# Side-chain swaps in a minibinder against a DinB family protein

The target is a DinB family protein from a Chloroflexota bacterium, possibly a single domain of it. Its site is largely helical and combines a histidine cluster, several aromatic side chains and a patch of charged residues.

Target sequence: MAGPAVREALYLLDEAFNGRGIEESNESQALMTNLATVGEREWRALPAGAARSIESIVVHIGACKVMYDDYAFGRGTLQWGTRDVEPWSEGTAPMADALRWLRESHQRLIDHVTALDDAELGAPRMTNWGERRPTRWILAAMIGHDFYHAGEINHLRSLLGIDDRWRWQQRGGAPATS

The starting design is a 75-residue minibinder: MRERNFDEDYDEFMDYLMLNEPQVMDEVHGDEEAQREFQRFRRELEREYRRNPEEDPRDIFLDNLRRLKRRLRER

Predicted starting complex, target first:
């Protein structure tokens, strides 16, 4: 069984990606929560002022997981611009396939992290820019990356009119009068 | 009397960069030219760090980060 530090890293990786939370009424704005209500109309839409589509962000997130995982835990040989890293050209990723691939990319990372013990979190692992970083740094970067882009996706959802409002607003939106 | 340590300070700078500059890290992660600029950034940072022992390490880092960001934009 993974030690307490590895279990904490796995918990944060899961919260950033899935947003399951501890309670029934999870209100996290995690990556997959923000993607759950995205439909085909929104997938490639580019509202005014947006730098990139939800499709582009999803492919980017998955490719980053593939690349970090390969250099930290694999052979460190994958290269940007190849289909091993980005399976689709811009504008061509079918939504269901891209989401499945994203889950698979995340799960491969999770499997590698699950096999660690706590002492290995300090161990240096390779990055694709030629430095070694402590394993904990690489994991924290990937946790933060999911939250960061989940926020970007949430903003796009708002601009596209699919923001369902957060459930906490319903619970706190009508205080007793006075 | 205690001498400051570049490797320890650099670890703190990298934590800062991960948390506060995710777009810089995305660019470095995703582009070979940006990787070369990042390697240059590290070399220049270490050199200035060692040459200016009385200067606040954070100021040295932020000056070099500003330079890196400019170089990344100009590519």
């Amino acid at each position: 069984m993974a030690g307490p530090a590895v279990r904490e890293a796995l918990y944060l990786l899961d919260e950033a990606f899935n947003g399951r939370g501890i309670e029934e009424s999870n209100e996290s704005q995690a990556l997959m929560t923000n993607l759950a209500t995205v439909g085909e109309r929104e997938w490639r839409a580019l509202p005014a002022g947006a730098a990139r589509s939800i499709e582009s962000i999803v492919v980017h997130i998955g490719a980053c997981k593939v690349m970090y995982d390969d250099y930290a835990f694999g052979r460190g040989t994958l290269q940007w611009g190849t289909r091993d890293v980005e399976p689709w050209s811009e504008g061509t990723a079918p939504m269901a396939d891209a989401l499945r691939w994203l889950r698979e990319s995340h799960q491969r990372l999770i499997d590698h992290v699950t096999a660690l013990d706590d002492a290995e979190l300090g161990a240096p692992r390779m990055t694709n820019w030629g430095e070694r970083r402590p394993t904990r740094w690489i994991l924290a970067a990937m946790i933060g990356h999911d939250f960061y882009h989940a926020g970007e996706i949430n903003h796009l959802r708002s601009l596209l009119g699919i923001d369902d409002r957060w459930r906490w607003q319903q619970r706190g939106g009508a205080p007793a009068t006075s | 009397m205690r001498e400051r340590n570049f490797d320890e300070d650099y670890d703190e700078f990298m934590d800062y960069l991960m948390l506060n500059e995710p777009q810089v890290m995305d660019e470095v992660h995703g582009d070979e030219e940006a990787q070369r600029e990042f390697q240059r950034f590290r070399r220049e940072l270490e050199r200035e760090y060692r040459r200016n022992p009385e200067e606040d390490p954070r100021d040295i880092f932020l000056d070099n980060l500003r330079r890196l960001k400019r170089r990344l934009r100009e590519r």

All structures and outcomes here are computed, so they describe predicted interface quality and have no support from experiment.

The binder's first helix meets the target's Glu131, Arg133 and Arg136 and the nonpolar surface around Trp137. Its second helix reaches the target's His60, His145 and His149, and its third lies against the target loop bearing Trp129. Each variant is made from the best design so far, called the parent, and compared with it.

## D11T

Q: Asp11, in the binder's first helix, forms a salt bridge with target Arg133. Were the binder to carry D11T, how would it fare?

A: Likely far worse than the parent, which is retained. The variant cannot be placed reliably on the target. Threonine has no charge to pair with arginine and is less suited to a helix, and either could contribute.

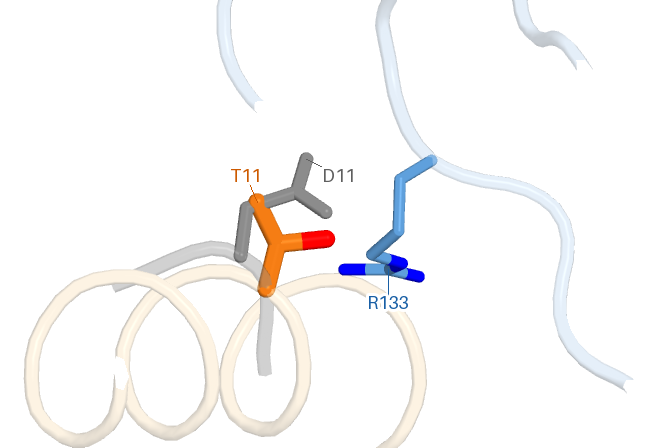
D11T beside target Arg133, with the old side chain gray, the new one orange and target residues blue. Dashes in these pictures mark polar contacts in a single prediction; a bond that most other predictions lack is treated as absent in the text.

## H29L

Q: Binder His29, in the second helix, rests against target Cys64, Tyr68 and Trp129, with backbone hydrogen bonds to Trp80 and Asn128. Where does H29L stand relative to the parent?

A: Behind it in predicted binding, so the swap is dropped. Leucine keeps these contacts except the one with Trp129. A flat, polar ring may suit these aromatic surroundings better than a branched hydrocarbon.

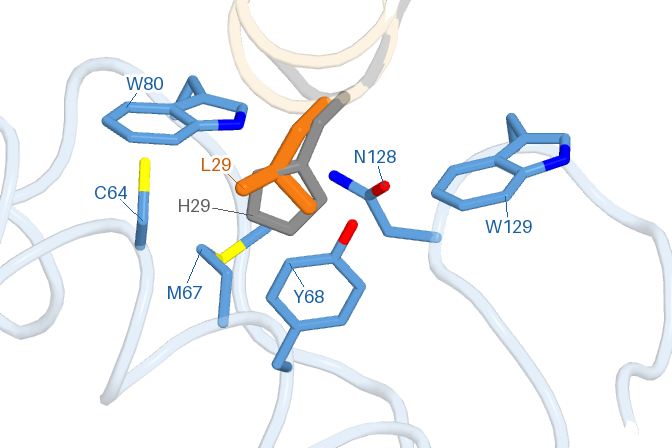
H29L among target Cys64, Tyr68, Trp80, Asn128 and Trp129.

## Q39L

Q: Binder Gln39, in the third helix, hydrogen-bonds to the backbone of target Trp129. With Q39L, is binding increased, decreased or unchanged?

A: Increased, by prediction, and this variant becomes the parent. Leu39 lies against Trp129, suggesting that covering this nonpolar residue is worth more than the hydrogen bond.

Other shifts may also count. Binder Asp26 gains contact with target Tyr148, while binder His29 leaves target Cys64, meets His145 and hydrogen-bonds to Tyr68. Binder Gln23 loses its hydrogen bond to Tyr148, and binder Met25 parts from Trp129.

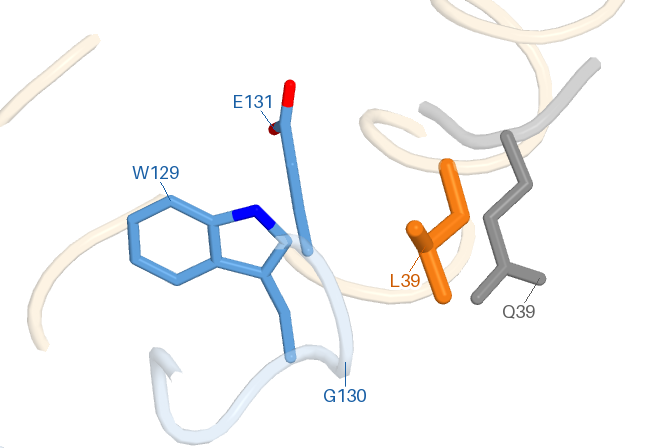
Q39L beside target Trp129, Gly130 and Glu131.

## D26E and Q35H

Q: Binder Asp26, in the second helix, hydrogen-bonds to target His60, His145 and His149 and touches Tyr148. Binder Gln35, in the third, hydrogen-bonds to target Trp80 and Asn128 and touches Trp129. What is the consequence of D26E with Q35H?

A: Greatly reduced binding is predicted, and the parent stays. No dependable binding arrangement emerges. Glutamate may overshoot the histidines, or the new ring may miss glutamine's partners, but the two effects cannot be separated.

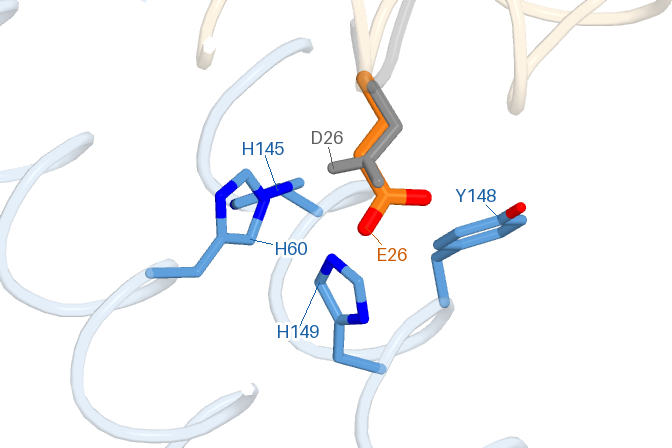
D26E overlaid on the parent's pose, near target His60, His145, Tyr148 and His149.

## M25F and Q35F

Q: Binder Met25, in the second helix, touches target Trp137, while binder Gln35 engages target Trp80, Asn128 and Trp129. How would a binder carrying M25F and Q35F fare?

A: Likely much worse, so neither swap is kept. Its position on the target is uncertain. Rigid rings may crowd spaces that flexible chains fitted, and phenylalanine cannot make glutamine's side-chain hydrogen bonds.

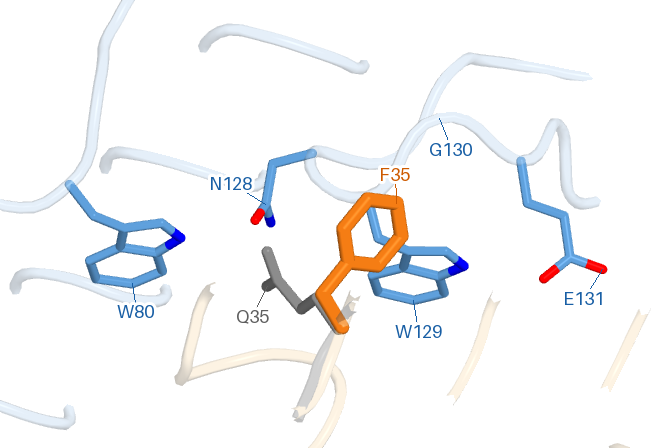
Q35F overlaid on the parent's pose, near target Trp80, Asn128 and Trp129.

## M18I and E32Q

Q: Binder Met18, in the first helix, covers target Trp137, Ala140 and Ala141. Binder Glu32, in the third, leans on target Trp80. Where does the variant with M18I and E32Q stand?

A: Ahead of the parent in predicted binding, so both swaps are carried forward with Q39L. Each new residue keeps the same partners, leaving the gain unexplained by contacts. Compact isoleucine may fit more snugly, or a neutral amide may sit more easily beside tryptophan, but neither can be credited alone.

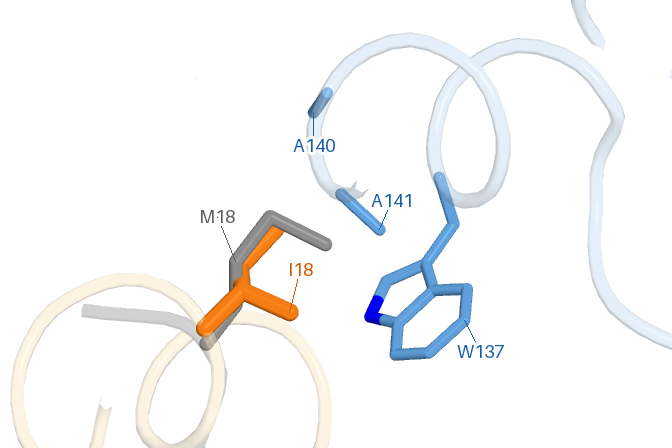
M18I against target Trp137, Ala140 and Ala141.

## Q35N and F38Y

Q: In the binder's third helix, Gln35 and Phe38 both touch target Trp129, and Gln35 hydrogen-bonds to target Asn128. Do Q35N and F38Y increase binding, decrease it or leave it unchanged?

A: A large decrease is predicted, and the parent stands. Both residues still touch Trp129, but Asn35 lacks the hydrogen bond, and binder Gln32 leaves target Trp80. Binder Met25 and His29 regain Trp129, and His29 makes a backbone hydrogen bond to Asn128, apparently without compensating. Asparagine may be too short, though tyrosine's added hydroxyl could also carry a cost.

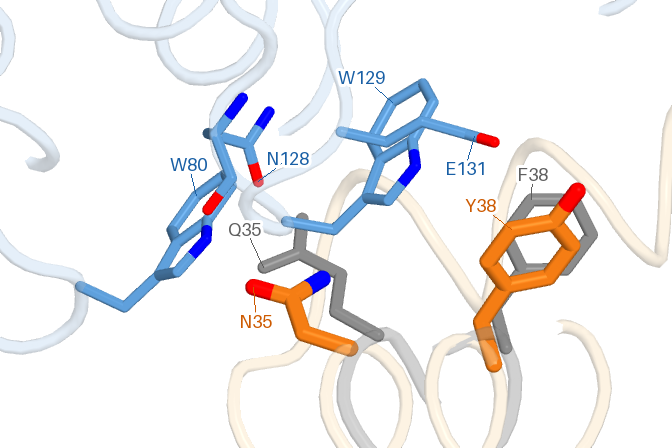
Q35N and F38Y with target Trp80, Asn128, Trp129 and Glu131.

## I18F

Q: Binder Ile18 sits against target Trp137, Ala140 and Ala141. What does I18F do to binding?

A: It sharply reduces predicted binding, so isoleucine stays. Phe18 keeps the alanines and reaches target Gly144, but loses Trp137. Binder Met14 also loses its backbone hydrogen bond to Trp137, and binder Asp15 its salt bridge with target Arg136. The larger ring probably displaces the first helix, disturbing contacts a turn away.

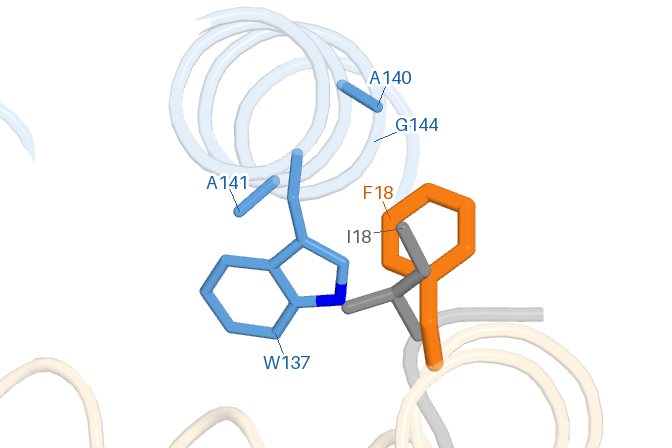
I18F beside target Trp137, Ala140, Ala141 and Gly144.

## M14E

Q: Binder Met14, in the first helix, lies against target Arg133 and Trp137, with a backbone hydrogen bond to the latter. How would M14E fare?

A: Likely far worse than the parent, and it is discarded. No well-defined complex is predicted. Although glutamate could in principle pair with arginine, burying its charge beside Trp137 probably costs too much.

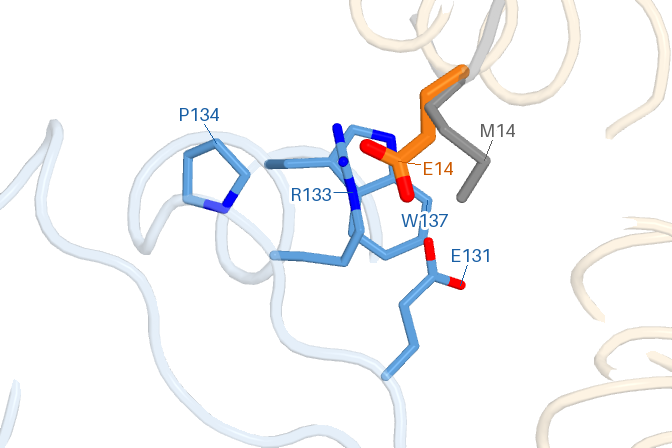
M14E overlaid on the parent's pose, near target Glu131, Arg133, Pro134 and Trp137.

## Q32Y and L39W

Q: On the binder's third helix, Gln32 touches target Trp80 and Leu39 touches target Trp129. Where do Q32Y and L39W together place the design?

A: Far behind the parent in the prediction, so both are set aside. The contacts can no longer be assigned with confidence. Aromatic rings need room and the proper angle to stack, which either newcomer may lack.

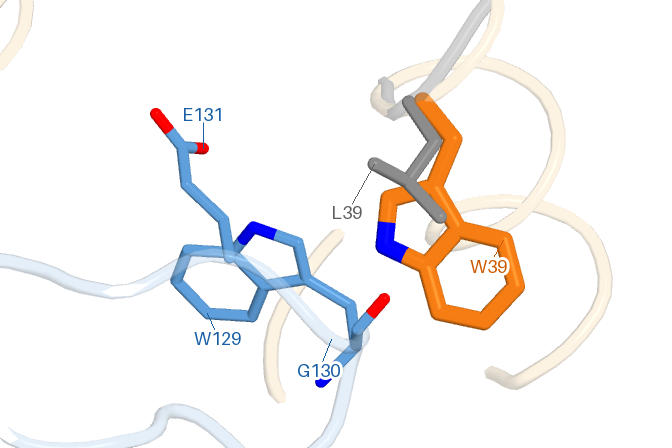
L39W overlaid on the parent's pose, near target Trp129, Gly130 and Glu131.

## Q32L

Q: Binder Gln32 rests on target Trp80. Is binding increased, decreased or unchanged by Q32L?

A: Strongly decreased, as computed, and glutamine is retained. The variant finds no convincing placement. This position may be partly exposed to water and prefer a polar tip, even with a tryptophan next to it.

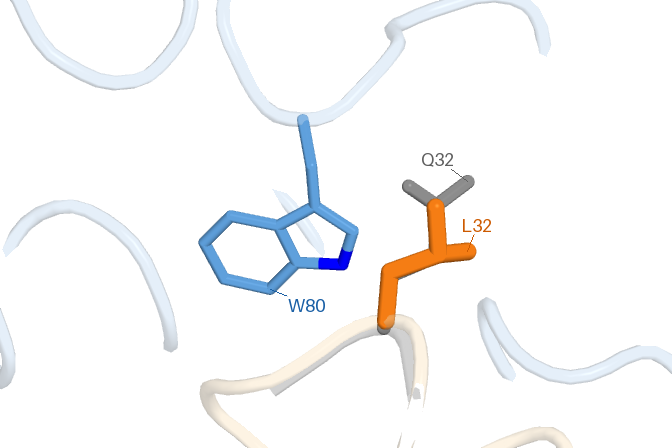
Q32L overlaid on the parent's pose, beside target Trp80.

## I18F and H29F

Q: Binder Ile18 covers target Trp137, Ala140 and Ala141. Binder His29 touches target Tyr68 and His145, hydrogen-bonding to the tyrosine. What follows from combining I18F and H29F?

A: Much weaker predicted binding, leaving the parent in place. The modelled arrangement is unreliable. Phe29 cannot supply histidine's hydrogen bond, but I18F was already very damaging alone, so the share due to H29F is unknown.

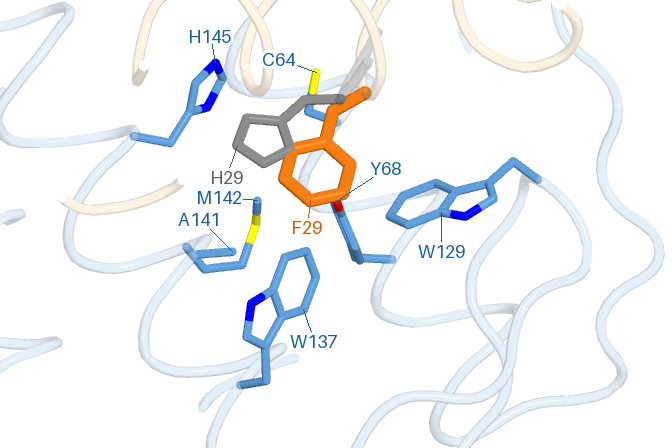
H29F overlaid on the parent's pose, among target residues including Tyr68, Trp129, Trp137 and His145.

## M25W

Q: Binder Met25 contacts target Trp137. Were the binder to carry M25W, how would it compare with the parent?

A: Likely much worse, so methionine remains. No trustworthy binding geometry is found. The bulky indole probably does not fit, a reading consistent with the earlier variant containing M25F.

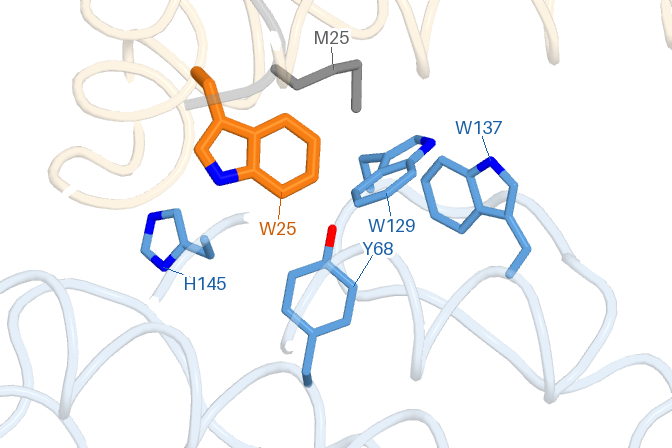
M25W among target Tyr68, Trp129, Trp137 and His145.

## G30V and R42N

Q: Binder Gly30, in the second helix, only grazes target His60, Cys64 and Trp80. Binder Arg42, in the third, forms a salt bridge with target Glu131. Where does G30V with R42N stand?

A: Far behind in predicted binding, and neither swap survives. How this variant would sit is unclear. Asparagine gives up the charge pairing, while valine adds bulk where there may be little room, so either could be responsible.

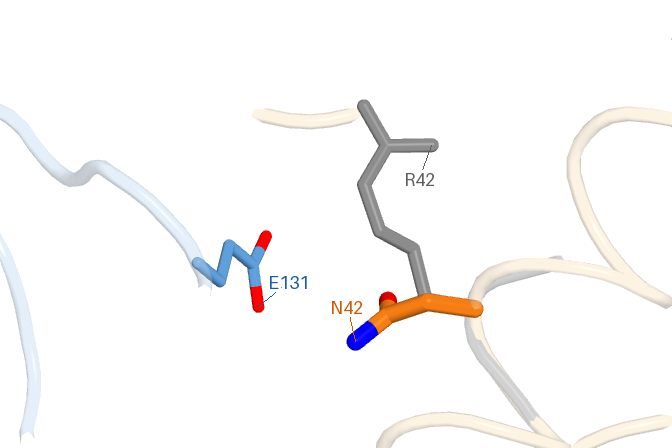
R42N overlaid on the parent's pose, beside target Glu131.

## D11E and D26E

Q: Binder Asp11 pairs with target Arg133, and binder Asp26 hydrogen-bonds to the target's histidine cluster. Do D11E and D26E raise binding, lower it or leave it alone?

A: They are predicted to lower it greatly, so both aspartates stay. The complex is too uncertain to interpret. Since both charges are preserved, side-chain length probably matters at one or both positions.

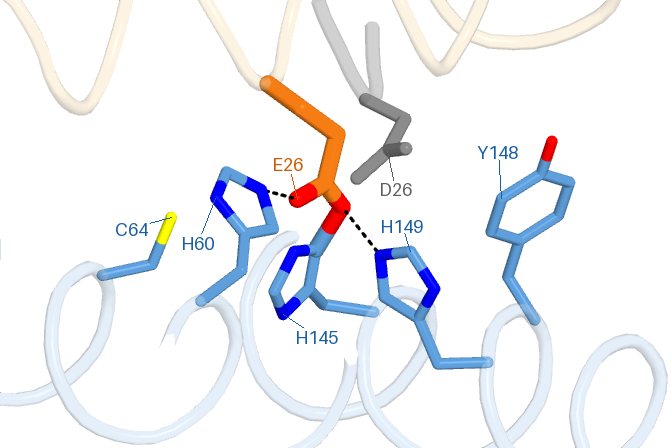
D26E with target His60, Cys64, His145, Tyr148 and His149.

## I18Y and V28Y

Q: Binder Ile18 meets target Trp137, Ala140 and Ala141, and binder Val28, in the second helix, meets target Trp129. What is the effect of I18Y with V28Y?

A: Severely reduced binding is expected, and the parent is kept. No credible fit to the target emerges. Tyr18 may be too large, as Phe18 seemed to be, and V28Y is not tested separately.

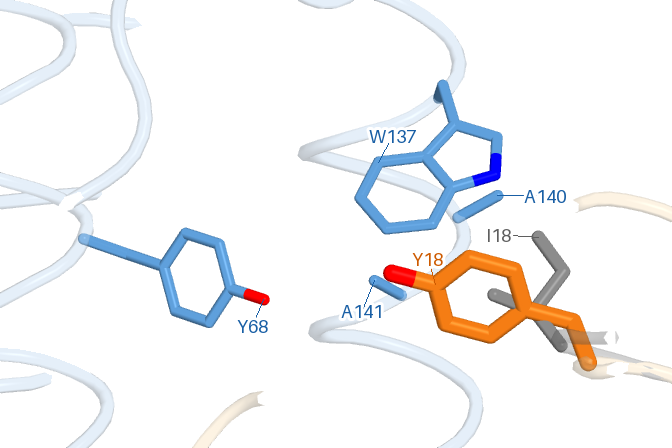
I18Y overlaid on the parent's pose, near target Tyr68, Trp137, Ala140 and Ala141.

## Q23V and Q35L

Q: Binder Gln23, in the second helix, just brushes target Tyr148. Binder Gln35 hydrogen-bonds to target Asn128 and touches Trp129. How would Q23V with Q35L fare?

A: Likely far worse, so both glutamines remain. The binder's placement is doubtful. Leucine cannot reproduce the amide's hydrogen bond, which may matter, though valine could also unsettle the second helix.

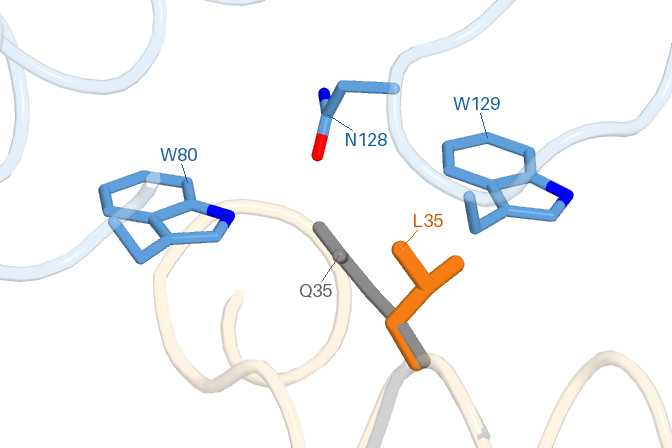
Q35L overlaid on the parent's pose, near target Trp80, Asn128 and Trp129.

## D26Q

Q: Binder Asp26 hydrogen-bonds to target His60, His145 and His149 and lies against His60 and Tyr148. Where does D26Q stand relative to the parent?

A: Far behind it in computed binding, and the swap is rejected. Gln26 keeps only the Tyr148 contact and loses every histidine hydrogen bond. Together with the variants containing D26E, this suggests that the cluster favors a carboxylate on a short side chain.

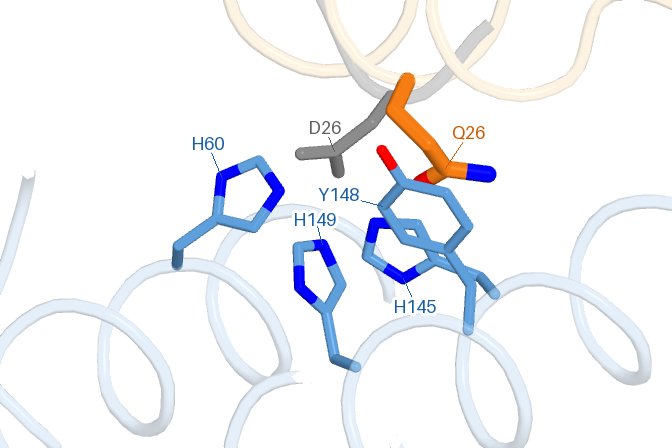
D26Q with target His60, His145, Tyr148 and His149.

## What this target wants from a binder

The best design overall carries M18I, E32Q and Q39L. Its interface is confidently modelled, and it is predicted to bind better than the starting design.

Final sequence: MRERNFDEDYDEFMDYLILNEPQVMDEVHGDQEAQREFLRFRRELEREYRRNPEEDPRDIFLDNLRRLKRRLRER

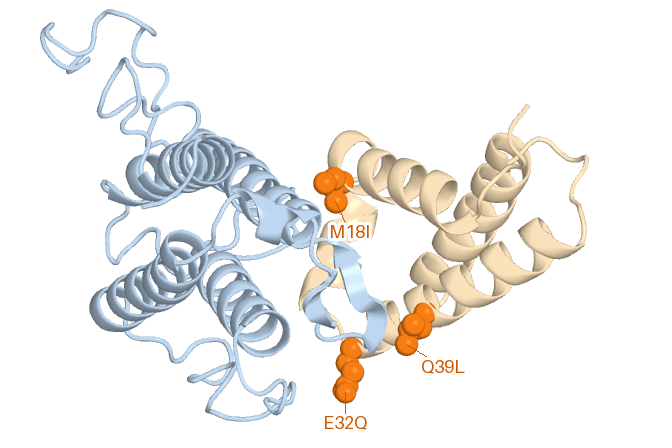
The final complex, with the target pale blue, the binder pale orange and the side chains changed by M18I, E32Q and Q39L as orange spheres.

The predictions favor closely matched polar contacts, most clearly binder Asp26 at the target's histidine cluster and binder Asp11 at target Arg133. They also prefer histidine to leucine at binder position 29, beside target Tyr68. Binder Gln35 at target Asn128 and binder Arg42 at target Glu131 look worth keeping, though each was changed only alongside another residue.

For nonpolar packing, they favor moderate size: binder Met14, Ile18 and Met25 around target Trp137, and binder Leu39 joining Val28 and Phe38 around target Trp129. Beside target Trp80, binder position 32 does better with glutamine than with leucine. Binder Tyr10 and Asp15 contact target Glu131 and Arg136 respectively, but were never varied.

The predictions argue against aromatic bulk at binder positions 18 and 25, a negative charge at 14, and changes to the length or charge of the aspartates at 11 and 26.